Engineer: The target is a bacterial superoxide dismutase: MYRVIEMYGDYEPWWFIEGWEEDVIMSQSFDKYYDALKYYKSCWFELEKKNPLYKSRSDLMTIFWDPADKRWCDECDEYLQQYHSLALLQDEQVIPDEKLRPGYEKQTGQEKHRSCRMKWR

The starting nanobody, numbered sequentially along its chain, is: QVQLVESGGGLVQPGGSLRLSCAASGITGYVLLVGWYRQAPGKQRELVARSRSGGRTKYADSVKGRFTISRDNDKSTVYLQMNSLKPEDTAVYYCNIAVGEEGGTGPTYSWGQGTQVTVSS

Predicted starting complex, target first:
């Protein structure tokens, strides 16, 4: 079982912290891997049209963002970058190593510093 | 490596208050989630309160309205204000922090050694 999800919120898709499912805004399930991959690519191109920046990983997870799309976080005492994210999951987990797609590892040139985390450095 | 040191526990009468502190050091990644858990003798560890960097705070039903999680980012410290304490709140309280590293999947959770809270007449 494969699932393609889109998320919107403060976190990149690859953390899977408690409550991450609350950020999901769209989900589609597929029986076949290549059907899920086609859908992932279709969603990927639509999100690229709407967002100037992205970071795509070989494990079929991508963040898209606009530097102007930030929200104030009282708990963090800072503005947090908001992300539109896309992920392809197999059995609710990251795809296994044999399915990694190195050609999908890419990003826009300069990556803006992320501030969706607590500042404890 | 991450180190968490809890303090502020002790013996208190029913209806009393305590403020627990959790000082964090050695963090080299992003703090994604902070929380407090407790474990009474013979019982499983249970969530008391957690705070995501995305602003959502969750409390166990048994402590809602009495306990408040907070933090001071300048001091790298998480707090738990416990009011209207009951004998049922007697437990060892543990601080928990989820830290994510760039390029990874899923966070590393770190735990403190715990601080004892005893509520009795």
């Amino acid at each position: 079982m494969y699932r393609v999800i889109e998320m919107y919120g403060d976190y990149e898709p690859w953390w899977f912290i408690e409550g991450w499912e609350e950020d999901v805004i769209m989900s589609q399930s597929f029986d076949k891997y290549y059907d899920a991959l086609k859908y992932y690519k279709s969603c990927w191109f639509e999100l690229e049209k709407k967002n100037p920046l992205y970071k795509s990983r070989s494990d079929l997870m991508t963040i898209f963002w606009d530097p102007a799309d930030k929200r104030w976080c009282d708990e963090c005492d800072e503005y947090l970058q908001q992300y539109h994210s896309l992920a392809l999951l197999q059995d609710e987990q990251v795809i296994p190593d044999e399915k990694l797609r190195p050609g999908y590892e890419k990003q826009t040139g300069q990556e803006k510093h992320r501030s969706c985390r607590m500042k404890w450095r | 490596q991450v180190q968490l040191v809890e303090s502020g526990g002790g013996l208190v009468q029913p209806g009393g208050s305590l403020r627990l502190s959790c000082a964090a050091s050695g963090i080299t990644g992003y703090v994604l989630l902070v929380g407090w858990y407790r474990q009474a003798p013979g019982k499983q560890r249970e969530l008391v309160a957690r705070s995501r960097s995305g602003g959502r705070t969750k409390y166990a039903d048994s402590v809602k309205g009495r306990f408040t999680i907070s933090r001071d980012n300048d001091k790298s410290t998480v707090y738990l204000q416990m009011n209207s304490l009951k004998p049922e709140d007697t437990a060892v309280y543990y601080c928990n922090i989820a830290v994510g590293e760039e390029g990874g999947t899923g966070p590393t959770y770190s735990w403190g050694q715990g601080t004892q809270v005893t509520v009795s007449s």

Analyst: All structures and binding effects here are computed estimates, and none has been checked by experiment.

Engineer: What happens with methionine in place of Arg52, in the binder's CDR2?

Analyst: It is predicted to boost binding, and becomes part of the parent sequence. Arginine lay against the target's Tyr11 and Ile17, hydrogen-bonded to the Gly19 backbone and formed salt bridges with Glu22 and Asp23. Methionine only grazes target Tyr11 and Glu18, and the binder's Leu32 also loses hold of Tyr11. These losses don't explain the gain.

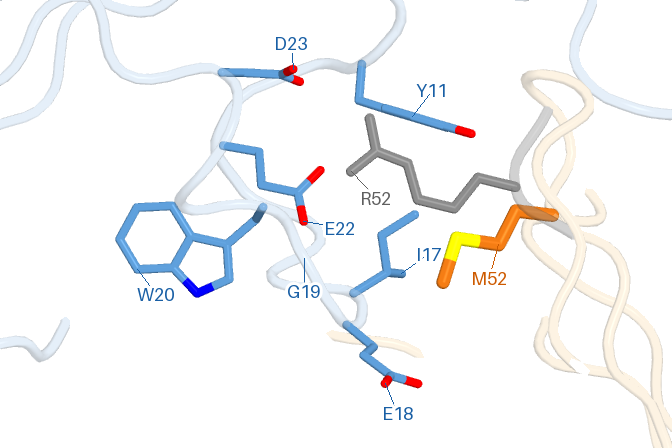
Methionine in place of Arg52 near target Tyr11, Ile17, Glu22 and Asp23, with the old side chain gray, the new one orange and target residues blue. The close-ups each come from a single predicted structure, whose polar contacts are dashed; some don't hold up in repeat predictions, and the text doesn't count them.

Engineer: And phenylalanine in place of Tyr30 in CDR1, with arginine in place of Gly54 and threonine in place of Gly55 in CDR2?

Analyst: That scores below the parent sequence. Arg54 reaches the target's Asp74 and Glu75 but gives up glycine's backbone hydrogen bonds to target Tyr11 and Arg71. Phe30 meets target His113, while Thr55 finds no lasting partner. The loop may need glycine's flexibility, though the three effects can't be separated.

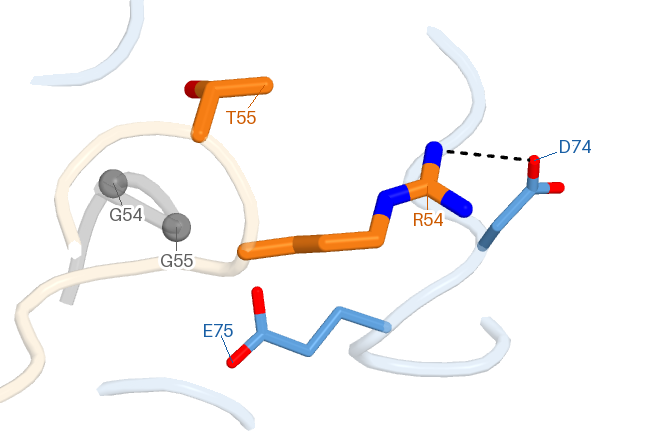
Arginine and threonine in place of Gly54 and Gly55 by target Asp74 and Glu75, with the old binder laid onto the new pose.

Engineer: What about phenylalanine in place of Ile27 in CDR1, plus serine in place of Gly104 and tyrosine in place of Gly106 in CDR3?

Analyst: Predicted affinity rises sharply, and all three are carried forward. Phe27 keeps isoleucine's contact with the target's Trp120 and adds Arg121. Tyr106 retains the backbone hydrogen bond to target Trp14, rests against Phe16 and Val94, and hydrogen-bonds to the Val94 backbone. Ser104 loses a backbone bond to target Arg57. The rings plausibly cover more nonpolar surface, but the credit belongs to the set.

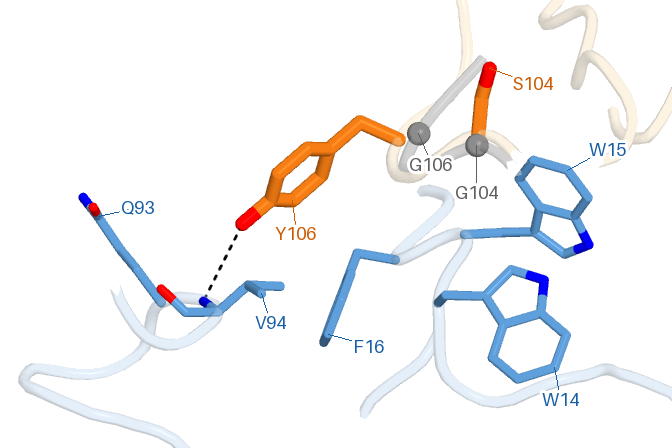
Tyrosine and serine in place of Gly106 and Gly104, with target Trp14, Phe16 and Val94.

Engineer: Suppose we put phenylalanine in place of Tyr30, arginine in place of Thr105 and valine in place of Pro107.

Analyst: The calculation disfavors this, so the parent sequence stays. Threonine hydrogen-bonded to the target's Arg57; arginine gains a salt bridge with Asp59 but brings like charge close to Arg57. The binder's neighboring Tyr106 loses both hydrogen bonds, which may be the main cost. Val107 keeps proline's contacts, and Phe30 trades target Ser115 for Trp15.

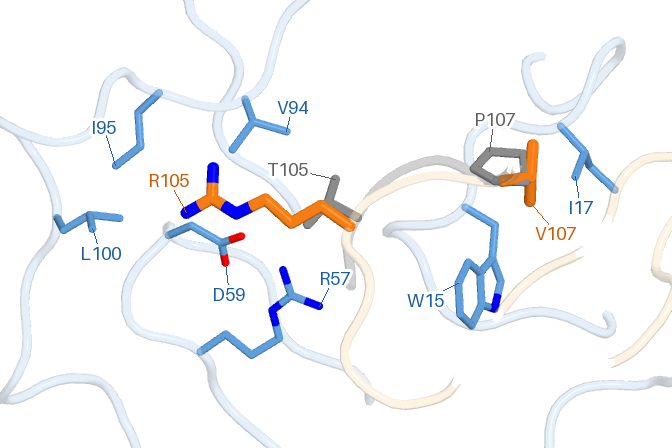
Arginine and valine in place of Thr105 and Pro107, with target Trp15, Ile17, Arg57 and Asp59.

Engineer: How does the binder fare with phenylalanine in place of Leu32 and arginine in place of Gly100?

Analyst: It scores far below the parent sequence, with no reliable placement on the target. Leu32 in CDR1 sat against the target's Trp15 and Ile17, and Gly100 in CDR3 skimmed Trp15. Two larger residues could crowd that patch, but this is only an inference.

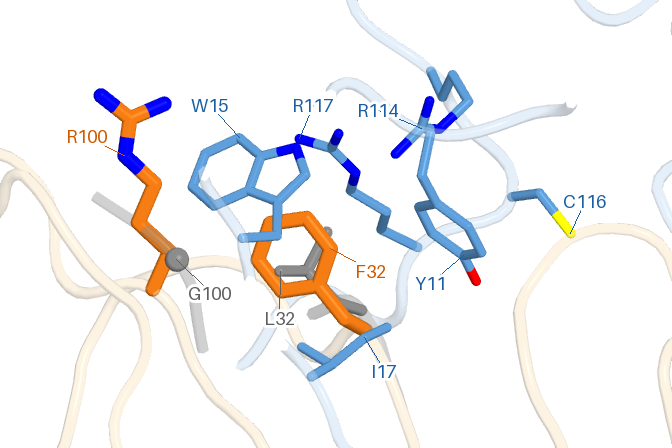
Phenylalanine and arginine in place of Leu32 and Gly100, with target Tyr11, Trp15 and Ile17.

Engineer: What of leucine in place of Gly100 and alanine in place of Gly103?

Analyst: The predicted effect is strongly negative. Leu100 makes fuller contact with the target's Trp15, while Ala103 loses glycine's faint touch on Arg57. Despite some gains elsewhere, the binder's Tyr30 loses target Ser115, and its Val31 and Val34 lose Met118. A change in CDR3 seems to unsettle CDR1.

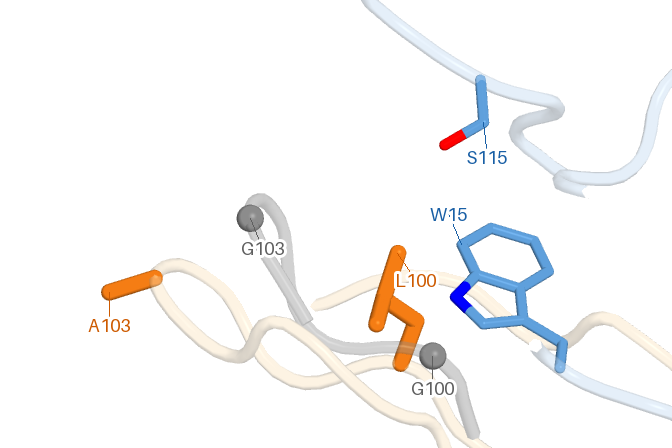
Leucine and alanine in place of Gly100 and Gly103 near target Trp15 and Ser115, with the old binder laid onto the new pose.

Engineer: Back in CDR2, what does tyrosine in place of Arg56 do?

Analyst: It is predicted to diminish binding and is not kept. Arginine paired with the target's Glu22 and Asp23, whereas tyrosine makes just a backbone hydrogen bond to Glu75. Other contacts shift both ways, but this acidic pair probably prefers a positive partner at binder position 56.

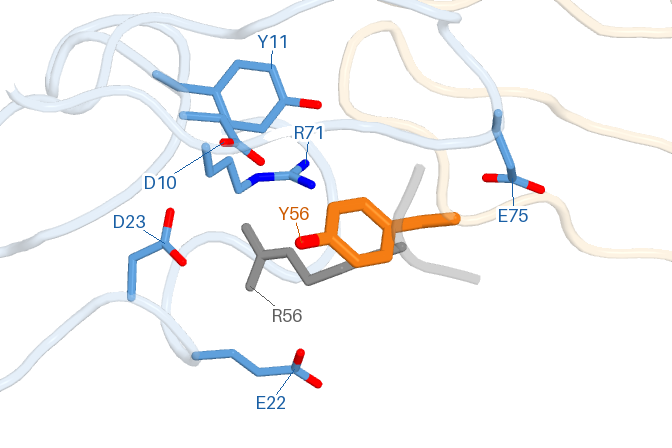
Tyrosine in place of Arg56, with target Glu22, Asp23 and Glu75.

Engineer: And serine in place of Tyr30, arginine in place of Tyr106 and tryptophan in place of Tyr109?

Analyst: Predicted affinity falls steeply, and the complex can't be modeled with confidence. Tyr30 lay along the target's Ser115 and Arg117, Tyr106 covered Phe16 and Val94, and Tyr109 hydrogen-bonded to the Glu18 backbone. With three contact points changed together, no single one can be blamed.

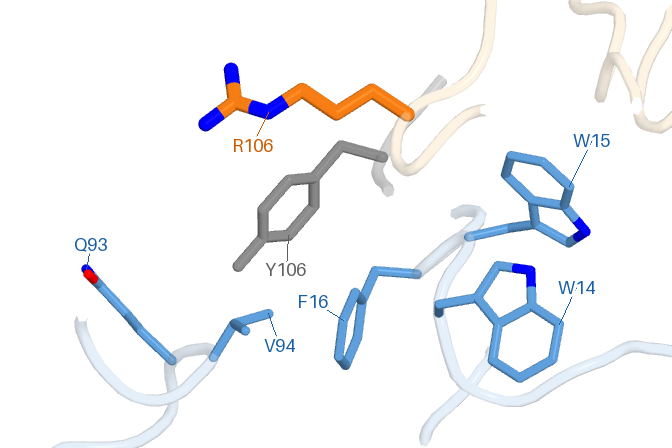
Arginine in place of Tyr106, with target Trp14, Phe16 and Val94.

Engineer: What about aspartate in place of Ser104 alone?

Analyst: The predicted effect is neutral, so serine stays. It only brushed the target's Trp14, Trp15 and Arg57. Aspartate bonds to Arg57 through its backbone without forming a salt bridge, which suggests the side chain has little to do here.

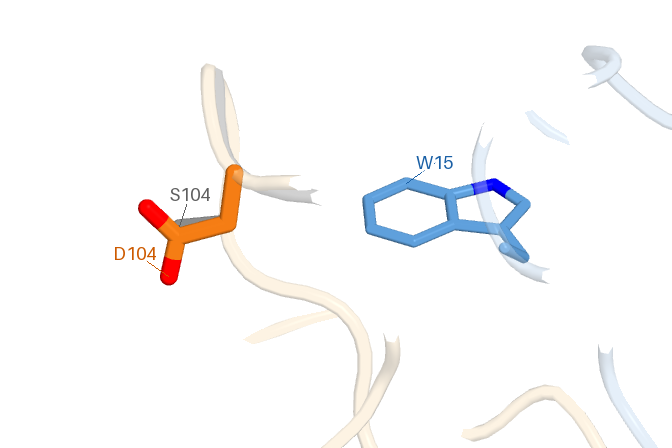
Aspartate in place of Ser104, near target Trp15.

Engineer: Take isoleucine in place of both Leu32 and Val34, with glycine in place of Tyr106.

Analyst: That is heavily disfavored by the calculation, which finds no dependable binding geometry. Leu32 met the target's Trp15 and Ile17, and Val34 met Met118 and Trp120. Isoleucine preserves their greasy character but alters their shape, while glycine removes the ring from target Phe16 and Val94. Any of these could contribute.

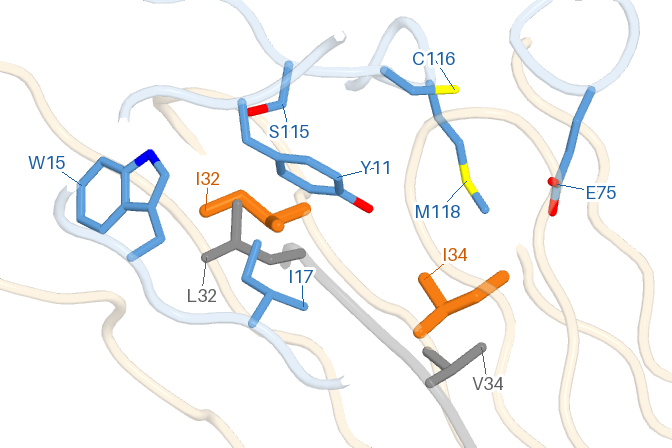
Isoleucine in place of Leu32 and Val34, with target Trp15, Ile17 and Met118.

Engineer: What if we use glutamine in place of Leu33 and aspartate in place of Ser53?

Analyst: The pair scores below the parent sequence. Ser53 hydrogen-bonded to the target's Tyr11 and the Cys116 backbone. Aspartate exchanges those bonds for salt bridges with Arg114 and Arg117, and the binder's Val31 loses its backbone bond to target Met118. Gln33 keeps leucine's contact with target Ile17 but not Glu18. Serine's close-fitting bonds may be worth more than charge pairing.

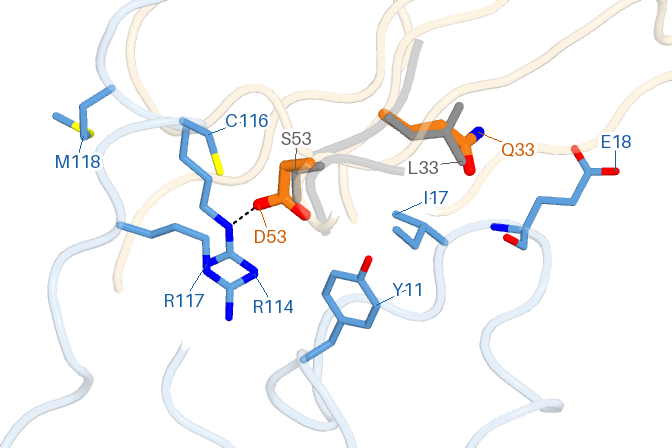
Aspartate and glutamine in place of Ser53 and Leu33, with target Tyr11, Ile17, Arg114 and Arg117.

Engineer: And glycine in place of Ser51, alanine in place of Gly100 and phenylalanine in place of Tyr106?

Analyst: Predicted affinity drops a long way, leaving no trustworthy model of the complex. Ser51 and Gly100 had only glancing contact with the target's Met118 and Trp15, respectively. Phenylalanine lacks the hydroxyl for tyrosine's bond to the target's Val94 backbone, but the other two mutations could also matter by changing loop shape.

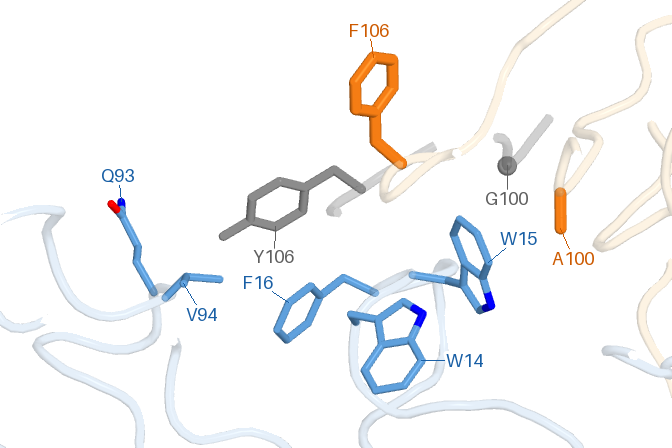
Phenylalanine and alanine in place of Tyr106 and Gly100, with target Trp15, Phe16 and Val94.

Engineer: How about alanine in place of both Leu33 and Pro107?

Analyst: This is favored by the calculation, and both join the parent sequence. Both old residues touched the target's Ile17, with leucine also meeting Glu18 and proline Trp15. Ala33 just grazes target Met118, but Ala107 makes a backbone-to-backbone hydrogen bond with Trp15. The binder's Arg50 also gains a salt bridge and a hydrogen bond with target Glu18. Smaller residues may let the loops settle closer, though neither is tested alone.

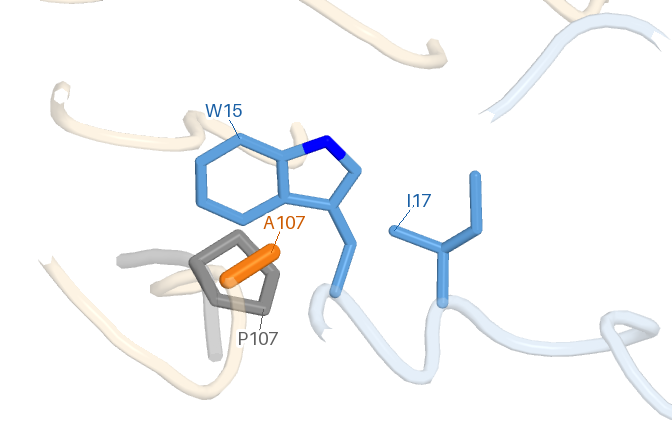
Alanine in place of Pro107, with target Trp15 and Ile17.

Engineer: What happens on going back to glycine in place of Ser104?

Analyst: It scores about level with the parent sequence, which keeps serine. Glycine restores the backbone bond to the target's Arg57, while the binder's Arg50 loses its salt bridge to target Glu18. This hints that the earlier large gain came mainly from Phe27, Tyr106 or both.

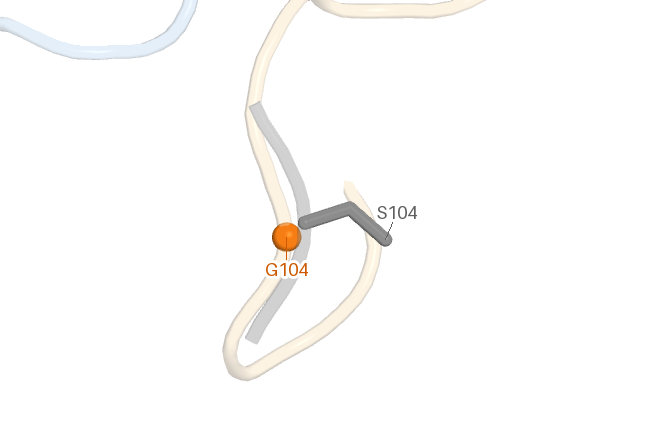
Glycine in place of Ser104, with no target residue near enough to be drawn.

Engineer: And leucine in place of Gly100, on its own?

Analyst: It is predicted to diminish binding greatly. Leucine again presses on the target's Trp15, but the binder's Tyr30 loses Trp15 and Ser115, and its Arg50 loses the Glu18 salt bridge. This mutation is sufficient for a large loss. Since designs with arginine or alanine here also fare badly, the loop probably needs glycine's small size or backbone freedom.

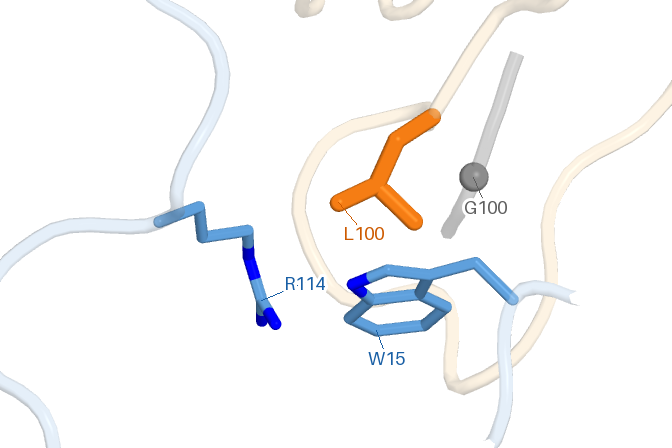
Leucine in place of Gly100, with target Trp15 and Arg114.

Engineer: What about lysine in place of Ser51 and leucine in place of Glu102?

Analyst: Predicted affinity is essentially unchanged, and neither is adopted. Lysine adds a salt bridge to the target's Glu75, while Leu102 loses glutamate's slight contact with Trp15. The binder's Leu32 lets go of target Tyr11, and its framework Asn73 lets go of Trp120, perhaps canceling the gain.

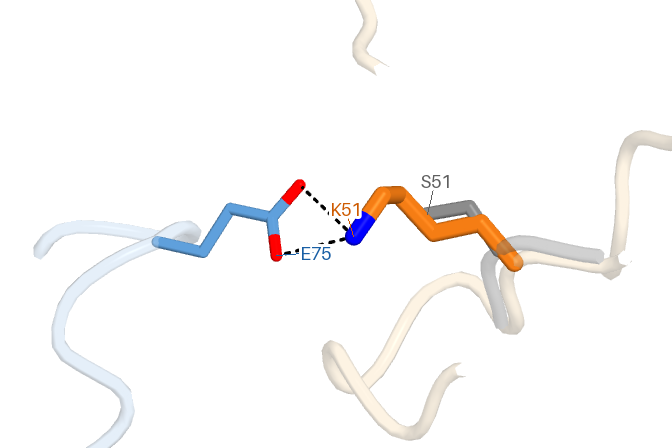
Lysine in place of Ser51, with target Glu75.

Engineer: And leucine in place of Gly54?

Analyst: The calculation strongly disfavors it. Leucine reaches the target's Asp10, Leu80 and Cys116 and keeps the backbone bond to target Arg71, but loses the one to Tyr11. The binder's adjacent Ser53 also loses its bond to Cys116. As with arginine here, a side chain seems to disturb a closely fitted turn.

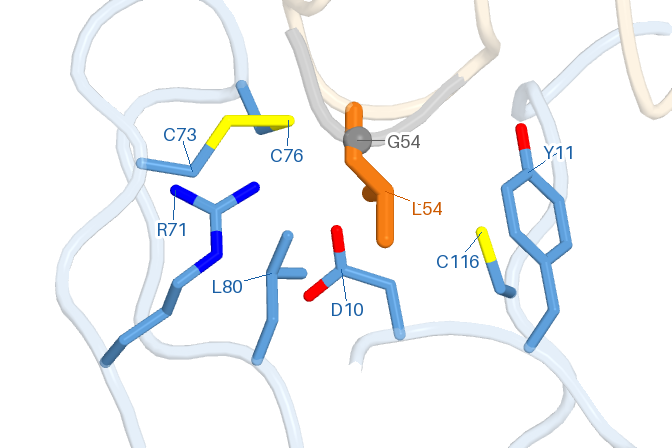
Leucine in place of Gly54, with target Asp10, Tyr11, Arg71, Leu80 and Cys116.

Engineer: Which design comes out best overall?

Analyst: The one carrying Phe27, Ala33, Met52, Ser104, Tyr106 and Ala107. It scores far above the start, with a confidently modeled interface: QVQLVESGGGLVQPGGSLRLSCAASGFTGYVLAVGWYRQAPGKQRELVARSMSGGRTKYADSVKGRFTISRDNDKSTVYLQMNSLKPEDTAVYYCNIAVGEEGSTYATYSWGQGTQVTVSS

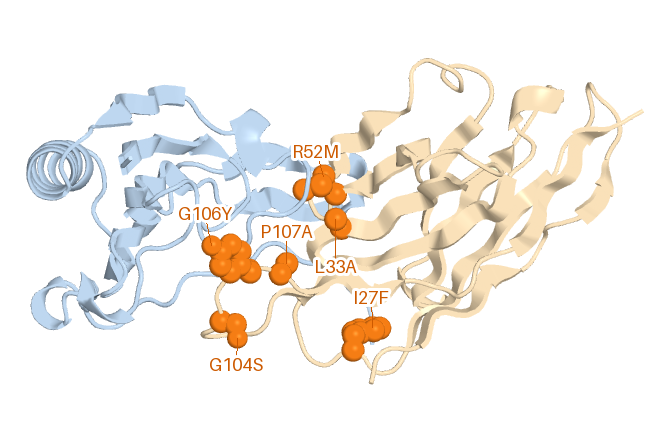
The whole final complex, with the target pale blue, the binder pale orange and side chains that differ from the start as orange spheres.

Engineer: So what does this target want from a binder?

Analyst: The predictions favor nonpolar cover for two target surfaces. The binder's Phe27, Val31 and Val34, helped by framework residues, gather around the target's Met118, Trp120 and Arg121. Its Leu32 and Met52 meet target Tyr11 and Ile17, while Tyr106 lays a ring against target Phe16 and Val94, with a hydroxyl for hydrogen bonding.

They also favor a small polar Ser53 by target Tyr11 and Cys116, a small Ala107 bonding to the backbone of target Trp15, and arginines at binder positions 50 and 56, facing target Glu18 and the Glu22 and Asp23 pair. Binder position 104 accepts glycine, serine or aspartate. The calculation argues against bulk at the binder's Gly54 and Gly100, against removing the charge of Arg56, and against buying a new salt bridge at the cost of established hydrogen bonds.